What a CheW-like domain asks of a helical minibinder

The starting design is a 92-residue minibinder, largely helical and rich in charged side chains. The model does not settle it in any one place on its target with confidence, so its starting contacts cannot be trusted. The target is a CheW-like domain-containing protein from Nitrospirota; CheW-like domains are best known from bacterial chemotaxis, where they help link receptors to a signalling kinase.

No affinity measurements back the outcomes described here: they are predictions, and the structures are computed too.

Target sequence: MSDVPTIPSQPAASPQAPGTPGVSRPSGTSADGPLRMCVLTLGGELFAIDLRHVGEVFEVESVTAVPSMPSYLTGVTNLRGTVITLVDLRGSLGLPAGQTSLPFAVVIRYGPRQIGVLVDHVPEIHTVAREQLLPAMQAGPVGARPCVSAVLRVDQRLGGVLEVPQVFAQVDGGSAAFPVM

Starting binder sequence: SKERREFARAFLSKMDPKEREQFKNLIRLLLNQYRKAKRSGDEELFRQAIEIMRNIMRIIMRPFGLDPEEYREFFDEGDMEEFMEYFEEFLQ

A model of the two together, with the target as the first chain:
Amino acid sequence: MSDVPTIPSQPAASPQAPGTPGVSRPSGTSADGPLRMCVLTLGGELFAIDLRHVGEVFEVESVTAVPSMPSYLTGVTNLRGTVITLVDLRGSLGLPAGQTSLPFAVVIRYGPRQIGVLVDHVPEIHTVAREQLLPAMQAGPVGARPCVSAVLRVDQRLGGVLEVPQVFAQVDGGSAAFPVM
Amino acid sequence: SKERREFARAFLSKMDPKEREQFKNLIRLLLNQYRKAKRSGDEELFRQAIEIMRNIMRIIMRPFGLDPEEYREFFDEGDMEEFMEYFEEFLQ
Repeated sequence: MSDVPTIPSQPAASPQAPGTPGVSRPSGTSADGPLRMCVLTLGGELFAIDLRHVGEVFEVESVTAVPSMPSYLTGVTNLRGTVITLVDLRGSLGLPAGQTSLPFAVVIRYGPRQIGVLVDHVPEIHTVAREQLLPAMQAGPVGARPCVSAVLRVDQRLGGVLEVPQVFAQVDGGSAAFPVM
Repeated sequence: SKERREFARAFLSKMDPKEREQFKNLIRLLLNQYRKAKRSGDEELFRQAIEIMRNIMRIIMRPFGLDPEEYREFFDEGDMEEFMEYFEEFLQ
């Protein structure tokens, strides 16, 4: 068992079991089941990411600085032999970036790409019904944040659902994701 | 690749000692990932390692006044390991 306190508890724990006969189904794209969400906090604000994009959660122990890096790029770290880019999304999401170092990272994947998103606390996994989602345009200030497509309620708080492709567009440059310093 | 070697020397000359030490650590990390991916035989992992290296190098060039588009072929073509090894050599 991993050392992370929250492991994506995925019903299809053998996702895309290659070699299984008849496995042409898109296992990560079921639209009708309940949503499994990684609920995280950035700058004290609640967000959620579809668990299908979420990989490992880890405590950031060492950071290799990048000379003259843009403010959203904290640096890189070595996670068991793989270089993970560490990204602070607070600026991109319109949040105050008071703290320069966040203690945990969530690996987020989109296609062949992955980054480590720095977070305030170890995330929690929630299973939510699709009816608990409000369209971002109907959800006030939380729904108006960049990269947010929907809002959900977690306990007594509202969290923006981040669209992972848009997060990567912000980070990878779409030219705005890596401004010249 | 004499041009790449001269580029590496010139690029490093724009850095102060602290920036050079940061860059040295970064190059080691990137080369280790690259070499591990290359030895694995996993084509997708290898391509990912190259793209990470290229993207990071392009990010670093701009603050030092170097336009990545002017040097696109240094990063998009040719042996990236050889190119990064010039940096490692000069940072010894």

What happens if Gln22, on the binder's second helix, becomes Glu? The mutation Gln22Glu keeps the side chain's size nearly unchanged but adds a negative charge.

Result: A predicted loss. The binder has no confident placement before or after, so no contact explains the drop. The starting design remains the best design so far.

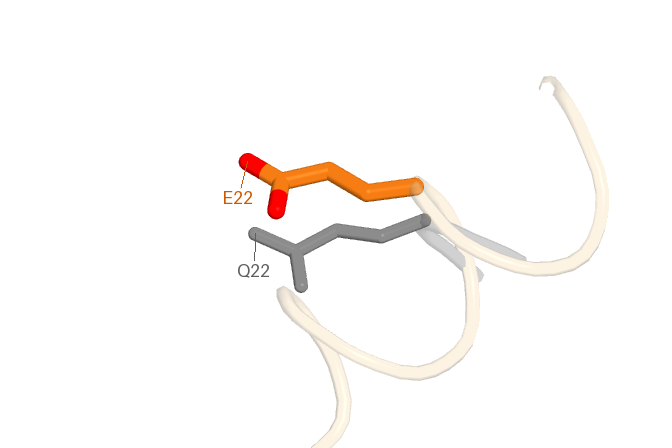
Gln22Glu in close-up, old side chain gray and new one orange, with the old binder laid onto the new pose; target residues are blue in such views, but none is close enough to be drawn here. The close-ups each come from a single predicted structure, whose polar contacts are dashed; the text follows the consensus of the predictions, so the two can differ.

Can a large aromatic help on the third helix? Ile60Trp replaces a medium-sized nonpolar side chain with a much bulkier one.

Result: This variant is a poorer predicted binder. Its position on the target stays uncertain, as it was with Ile60, so whether the extra bulk is to blame is an open question. The starting design is kept.

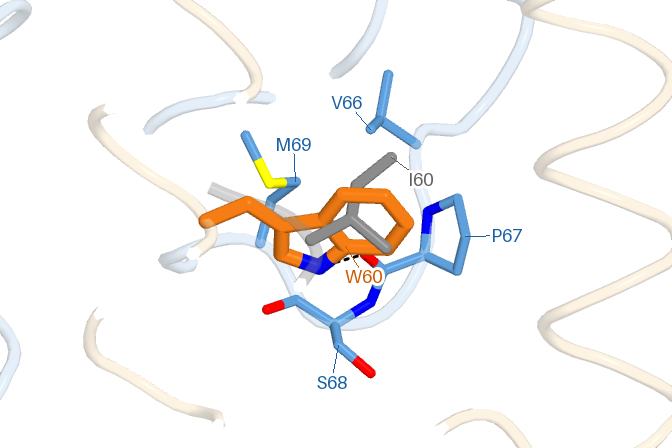
Ile60Trp in close-up, with target Val66, Pro67, Ser68 and Met69.

What if two aromatics go in where the third helix ends? Arg62Trp removes a positive charge from the helix, and Pro63Tyr replaces a rigid proline in the loop just after it.

Result: The pair is expected to hurt binding. Neither the old residues nor the new ones have a dependable set of contacts, and the two mutations cannot be judged separately. The starting design still leads.

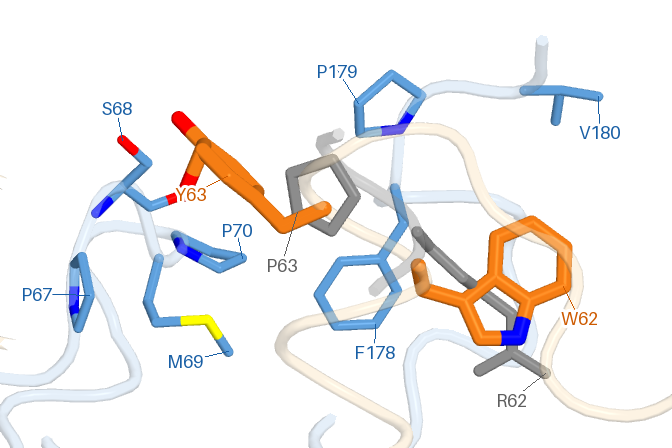
Pro63Tyr and Arg62Trp in close-up, the old binder laid onto the new pose, with target Pro67, Ser68, Met69, Pro70, Phe178, Pro179 and Val180.

Does Glu19, on the second helix, need its charge? Glu19Asn swaps it for a shorter, neutral side chain that can still form hydrogen bonds.

Result: The variant comes out behind in the prediction. Lost charge or lost reach could matter, but without a confident pose on either side of the change, that is only a guess. Glu19 stays.

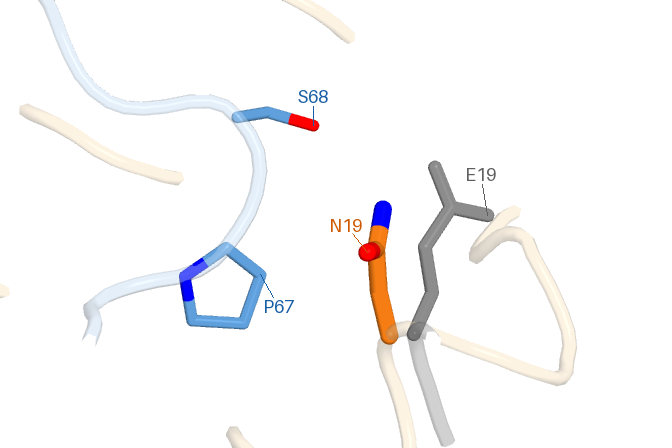
Glu19Asn in close-up, with target Pro67 and Ser68.

How does the third helix take a proline? Ile52Pro is joined by Ile60Val, a slight trimming of a nonpolar side chain further along the same helix.

Result: Predicted to bind worse. Proline fits poorly within a helix, which may contribute, but the mutations came together and the model gives no firm contacts for either. Both isoleucines are retained.

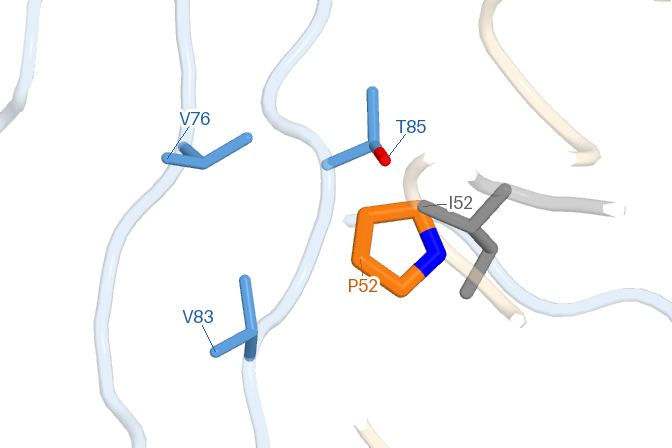
Ile52Pro in close-up, with target Val76, Val83 and Thr85.

Can the second helix trade a little polarity? Phe23Tyr adds a hydroxyl group to an aromatic ring, while Asn25Val replaces a polar side chain with a nonpolar one.

Result: Another predicted loss. The binder's placement remains unsettled, so the contacts cannot say which mutation costs more. The best design so far is still the starting one.

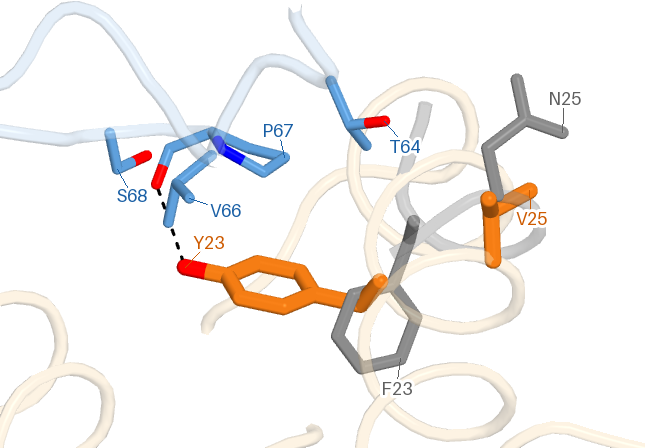
Phe23Tyr and Asn25Val in close-up, with target Thr64, Val66, Pro67 and Ser68.

Would leucine serve at two positions? Phe23Leu gives up an aromatic ring on the second helix, and Gln48Leu gives up a polar amide on the third.

Result: The double variant is a poorer predicted binder. As the modelled pose is no more certain than before, no reason can be read from it. Phe23 and Gln48 are kept.

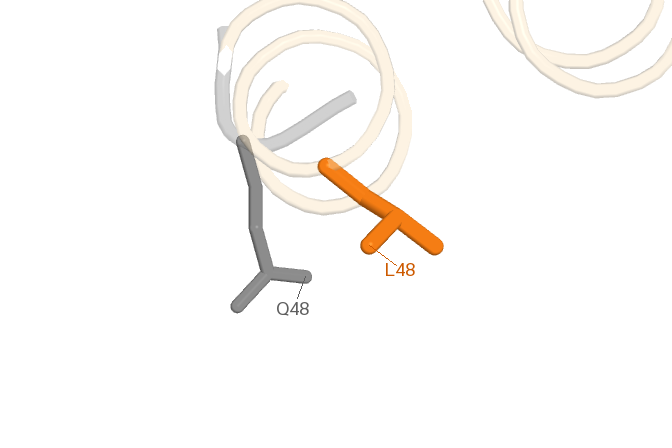
Gln48Leu in close-up, the old binder laid onto the new pose, with no target residue close enough to be drawn.

What does a tryptophan do in the middle of the third helix? Glu51Trp exchanges a negative charge for a broad aromatic surface, and Ile59Val makes a small nonpolar side chain smaller still.

Result: A large predicted gain, and a new best design. The binder now has a confident pose, in which Trp51 lies against target Arg113, Gln114 and Phe168, and Val59 against target Pro70. A broad aromatic plausibly suits a patch containing Phe168, though the two mutations arrived together and the credit cannot be divided. Both are carried forward.

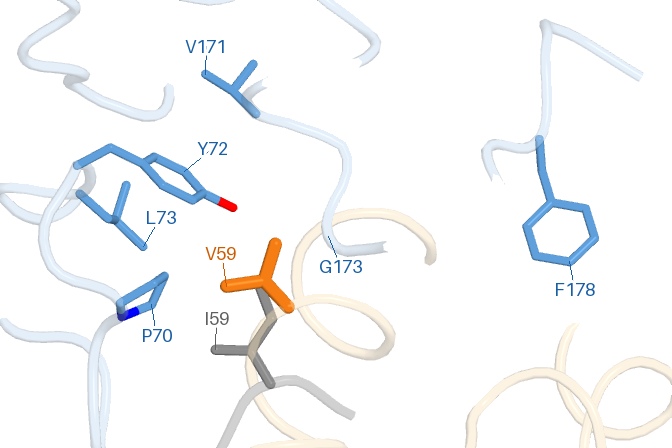
Ile59Val in close-up, with target Pro70, Tyr72, Leu73, Val171, Gly173 and Phe178.

Can Gln33, on the second helix, carry a positive charge? Gln33Arg is paired with Arg47Lys, which keeps the charge at a position on the third helix.

Result: A large predicted loss, with the confident pose gone. In the best design so far, Gln33 touches target Thr82 and Val83 and its side chain hydrogen-bonds to the backbone of Val83, while Arg47 only grazes target Pro112. Losing the compact amide at position 33 may be the greater cost, but the pair does not prove it. Neither mutation is kept.

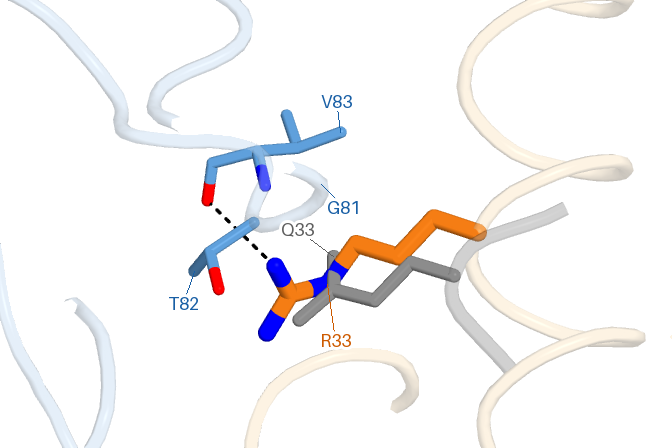
Gln33Arg in close-up, with target Gly81, Thr82 and Val83.

Is a nonpolar side chain as good as a polar one at position 55? Asn55Leu tests this on the third helix.

Result: Essentially level in the prediction, so the best design so far stands. Asn55 hydrogen-bonds to target Asp172; Leu55 instead lies against target Val171 and Asp172. A lost hydrogen bond may be offset by new nonpolar contact, though contacts also shift elsewhere: Gln48, for one, loses its hydrogen bond to target Gln114.

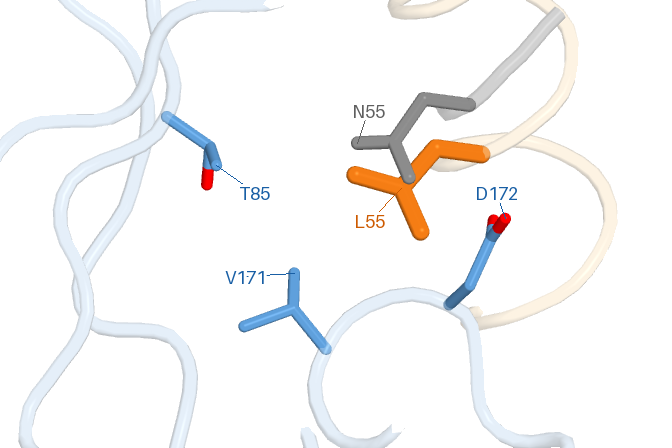
Asn55Leu in close-up, with target Thr85, Val171 and Asp172.

What if a charge is reversed and a nonpolar residue made polar? Glu19Lys does the first on the second helix, and Ile60Gln the second on the third.

Result: The variant is predicted to bind far worse, and its pose is no longer confident. Before the change, Glu19 contacts target Pro67 and hydrogen-bonds to Ser68, while Ile60 lightly touches target Val66 and Pro67. Replacing an acid with a base probably disturbs the first arrangement, but the share of each mutation is unknown. Both original residues remain.

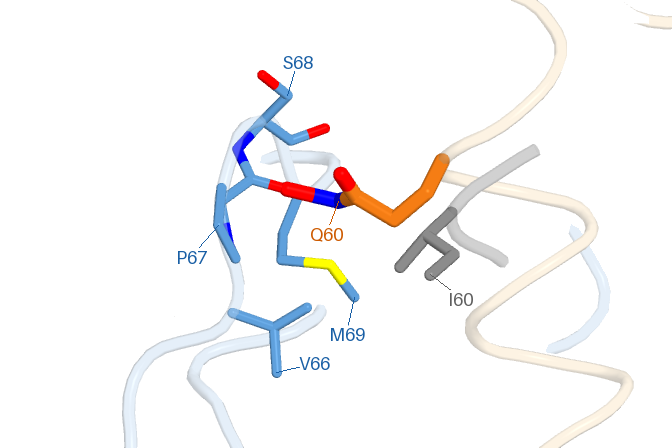
Ile60Gln in close-up, with target Val66, Pro67, Ser68 and Met69.

Can a smaller nonpolar side chain do the work of Leu26? Leu26Val trims the second helix where it faces the target.

Result: Val26 is a better predicted binder, by a plain margin, and becomes the new best. The contacts do not explain why: Leu26 touches target Val66 and Val76, whereas Val26 keeps only Val66, and Gln33 gives up its packing against Val83. All that can be said is that the smaller side chain is favored here. Leu26Val joins Glu51Trp and Ile59Val.

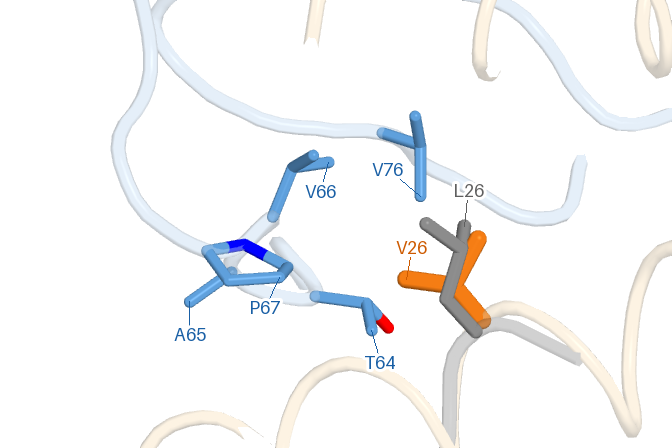
Leu26Val in close-up, with target Thr64, Ala65, Val66, Pro67 and Val76.

Is there room for an aromatic at position 56? Ile56Phe enlarges a nonpolar side chain on the third helix, and Pro63Ala simplifies the loop that follows.

Result: A large predicted loss. Ile56 makes only light contact with target Val76 and Thr85; Phe56 reaches Phe178, while Ala63 keeps the contact with Ser68 that Pro63 had. The whole pose shifts, and Trp51 loses target Gln114. The larger ring may not fit without that shift, though Pro63Ala could share the blame. The best design so far is unchanged.

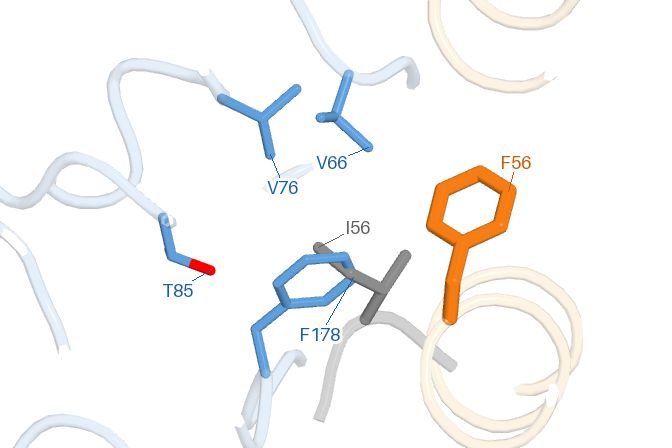
Ile56Phe in close-up, with target Val66, Val76, Thr85 and Phe178.

Does more surface at position 59 pay off? Val59Phe puts an aromatic on the third helix, and Gln22Glu returns, now tried in the best design so far.

Result: No real change is predicted. Val59 touches only target Pro70, whereas Phe59 spreads over Met69, Pro70, Leu73, Val171, Asp172 and Gly173. Against that, Glu22 keeps target Ala65 but loses Pro67, and Trp51 loses Gln114. These losses may cancel the added aromatic contact. Neither mutation is adopted.

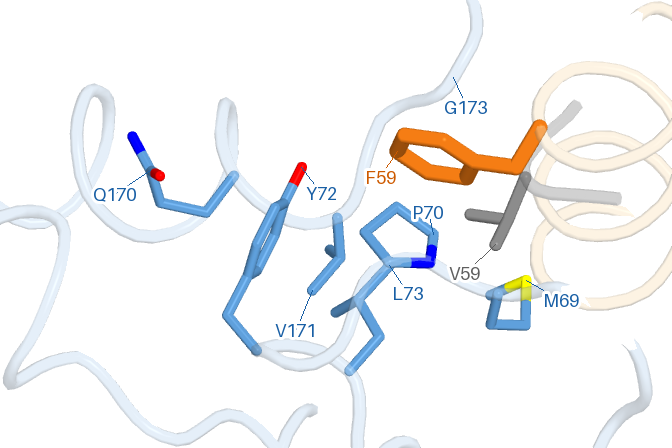
Val59Phe in close-up, with target Met69, Pro70, Tyr72, Leu73, Gln170, Val171 and Gly173.

And if position 22 takes a large aromatic? Gln22Trp is tested alone on the second helix.

Result: Far worse in the prediction, and here the loss belongs to a single mutation. Gln22 sits against target Ala65 and Pro67; with Trp22 the confident pose disappears. Tryptophan is probably too bulky for this spot, whereas glutamate, close to glutamine in size, held its pose. Gln22 stays.

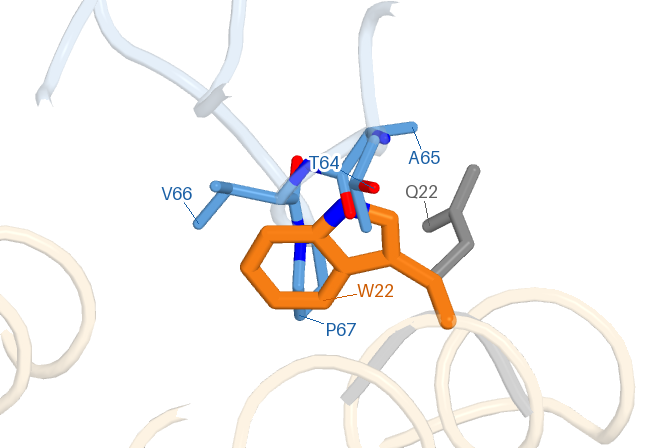
Gln22Trp in close-up, laid onto the earlier design's pose, with target Thr64, Ala65, Val66 and Pro67.

Could two phenylalanines on the third helix support each other? Ile56Phe is combined with Val59Phe.

Result: The variant falls far behind in the prediction. Phe56 gains target Val66 and Met69, and Phe59 gains Met69, Tyr72 and Gly173 while keeping Pro70. Yet Glu19 loses its hydrogen bond to Ser68, Gln22 loses Ala65, and Leu29 loses Asn78. Fitting two larger rings may pull the second helix away from good contacts. The best design so far holds.

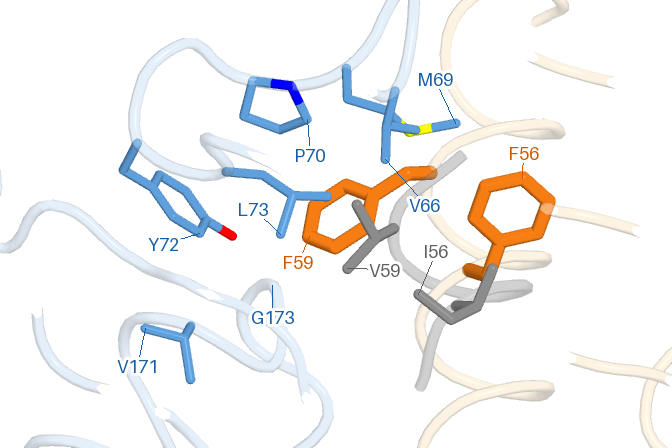
Val59Phe and Ile56Phe in close-up, with target Val66, Met69, Pro70, Tyr72, Leu73, Val171 and Gly173.

Can leucine replace Phe23 if an aromatic is added elsewhere? Phe23Leu on the second helix is paired with Val59Phe on the third.

Result: A plain predicted loss. Leu23 still touches target Pro67, as Phe23 does, and Phe59 adds Leu73 and Gly173 to Pro70. Meanwhile Glu19 loses its hydrogen bond to Ser68, and Trp51 again loses Gln114. Those losses may outweigh the gains, but the pair leaves the blame shared. Phe23 and Val59 are retained.

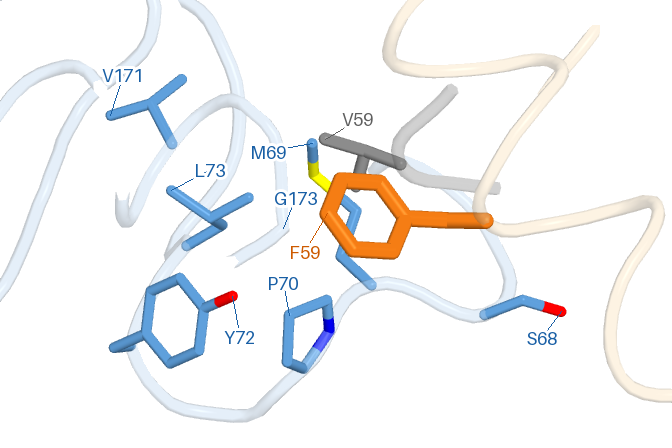
Val59Phe in close-up, with target Ser68, Met69, Pro70, Tyr72, Leu73, Val171 and Gly173.

The overall best is therefore the starting design with Glu51Trp, Ile59Val and Leu26Val. It is predicted to bind far better than the start, and its modelled pose is confident.

Final binder sequence: SKERREFARAFLSKMDPKEREQFKNVIRLLLNQYRKAKRSGDEELFRQAIWIMRNIMRVIMRPFGLDPEEYREFFDEGDMEEFMEYFEEFLQ

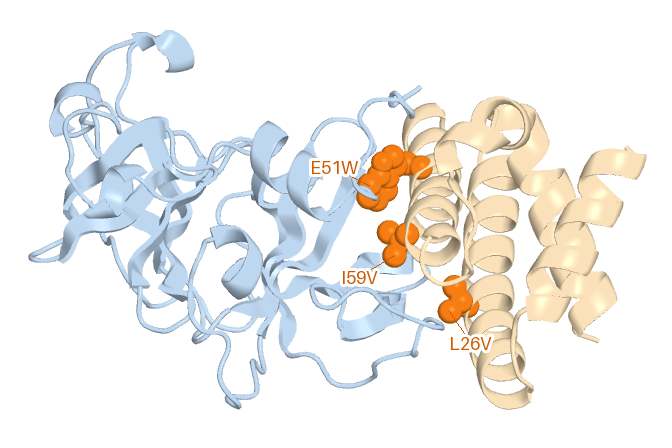
The whole final complex, target pale blue and binder pale orange, with the side chains that differ from the start shown as orange spheres.

What does this target want from a binder? The predictions favor two neighboring helices that pair nonpolar contact with a few well-placed polar groups. On the second helix, Phe23 meets target Pro67, Val26 meets Val66, and Leu29 and Leu30 cover Thr64, Asn78 and Val83. Position 26 favors a small nonpolar side chain. Every variant without Phe23 is predicted to do worse, though always with a second mutation present.

On the third helix, a broad aromatic at position 51 goes with the largest predicted gain, beside target Arg113, Gln114 and Phe168, though Ile59Val came with it. Position 59 accepts valine; phenylalanine there touches more of the target without any predicted gain in the combinations tried. Ile56 is best left alone, since both variants with Phe56 fare far worse, each with a partner mutation. Ile60 also seems worth keeping as a modest nonpolar residue.

The polar positions need matching side chains: an acid at 19 for target Ser68, and an amide at 33 for the backbone of Val83. Gln48 hydrogen-bonds to target Gln114. At position 55, asparagine's hydrogen bond to Asp172 and leucine's nonpolar contact are predicted to be about equal. Position 22 needs something compact, and tryptophan there is the clearest thing to avoid. Reversing the charge at 19 or adding one at 33 also looks risky, though each was tried only alongside another mutation. Above all, the predictions favor side chains that preserve the whole pose over those that simply add contacts.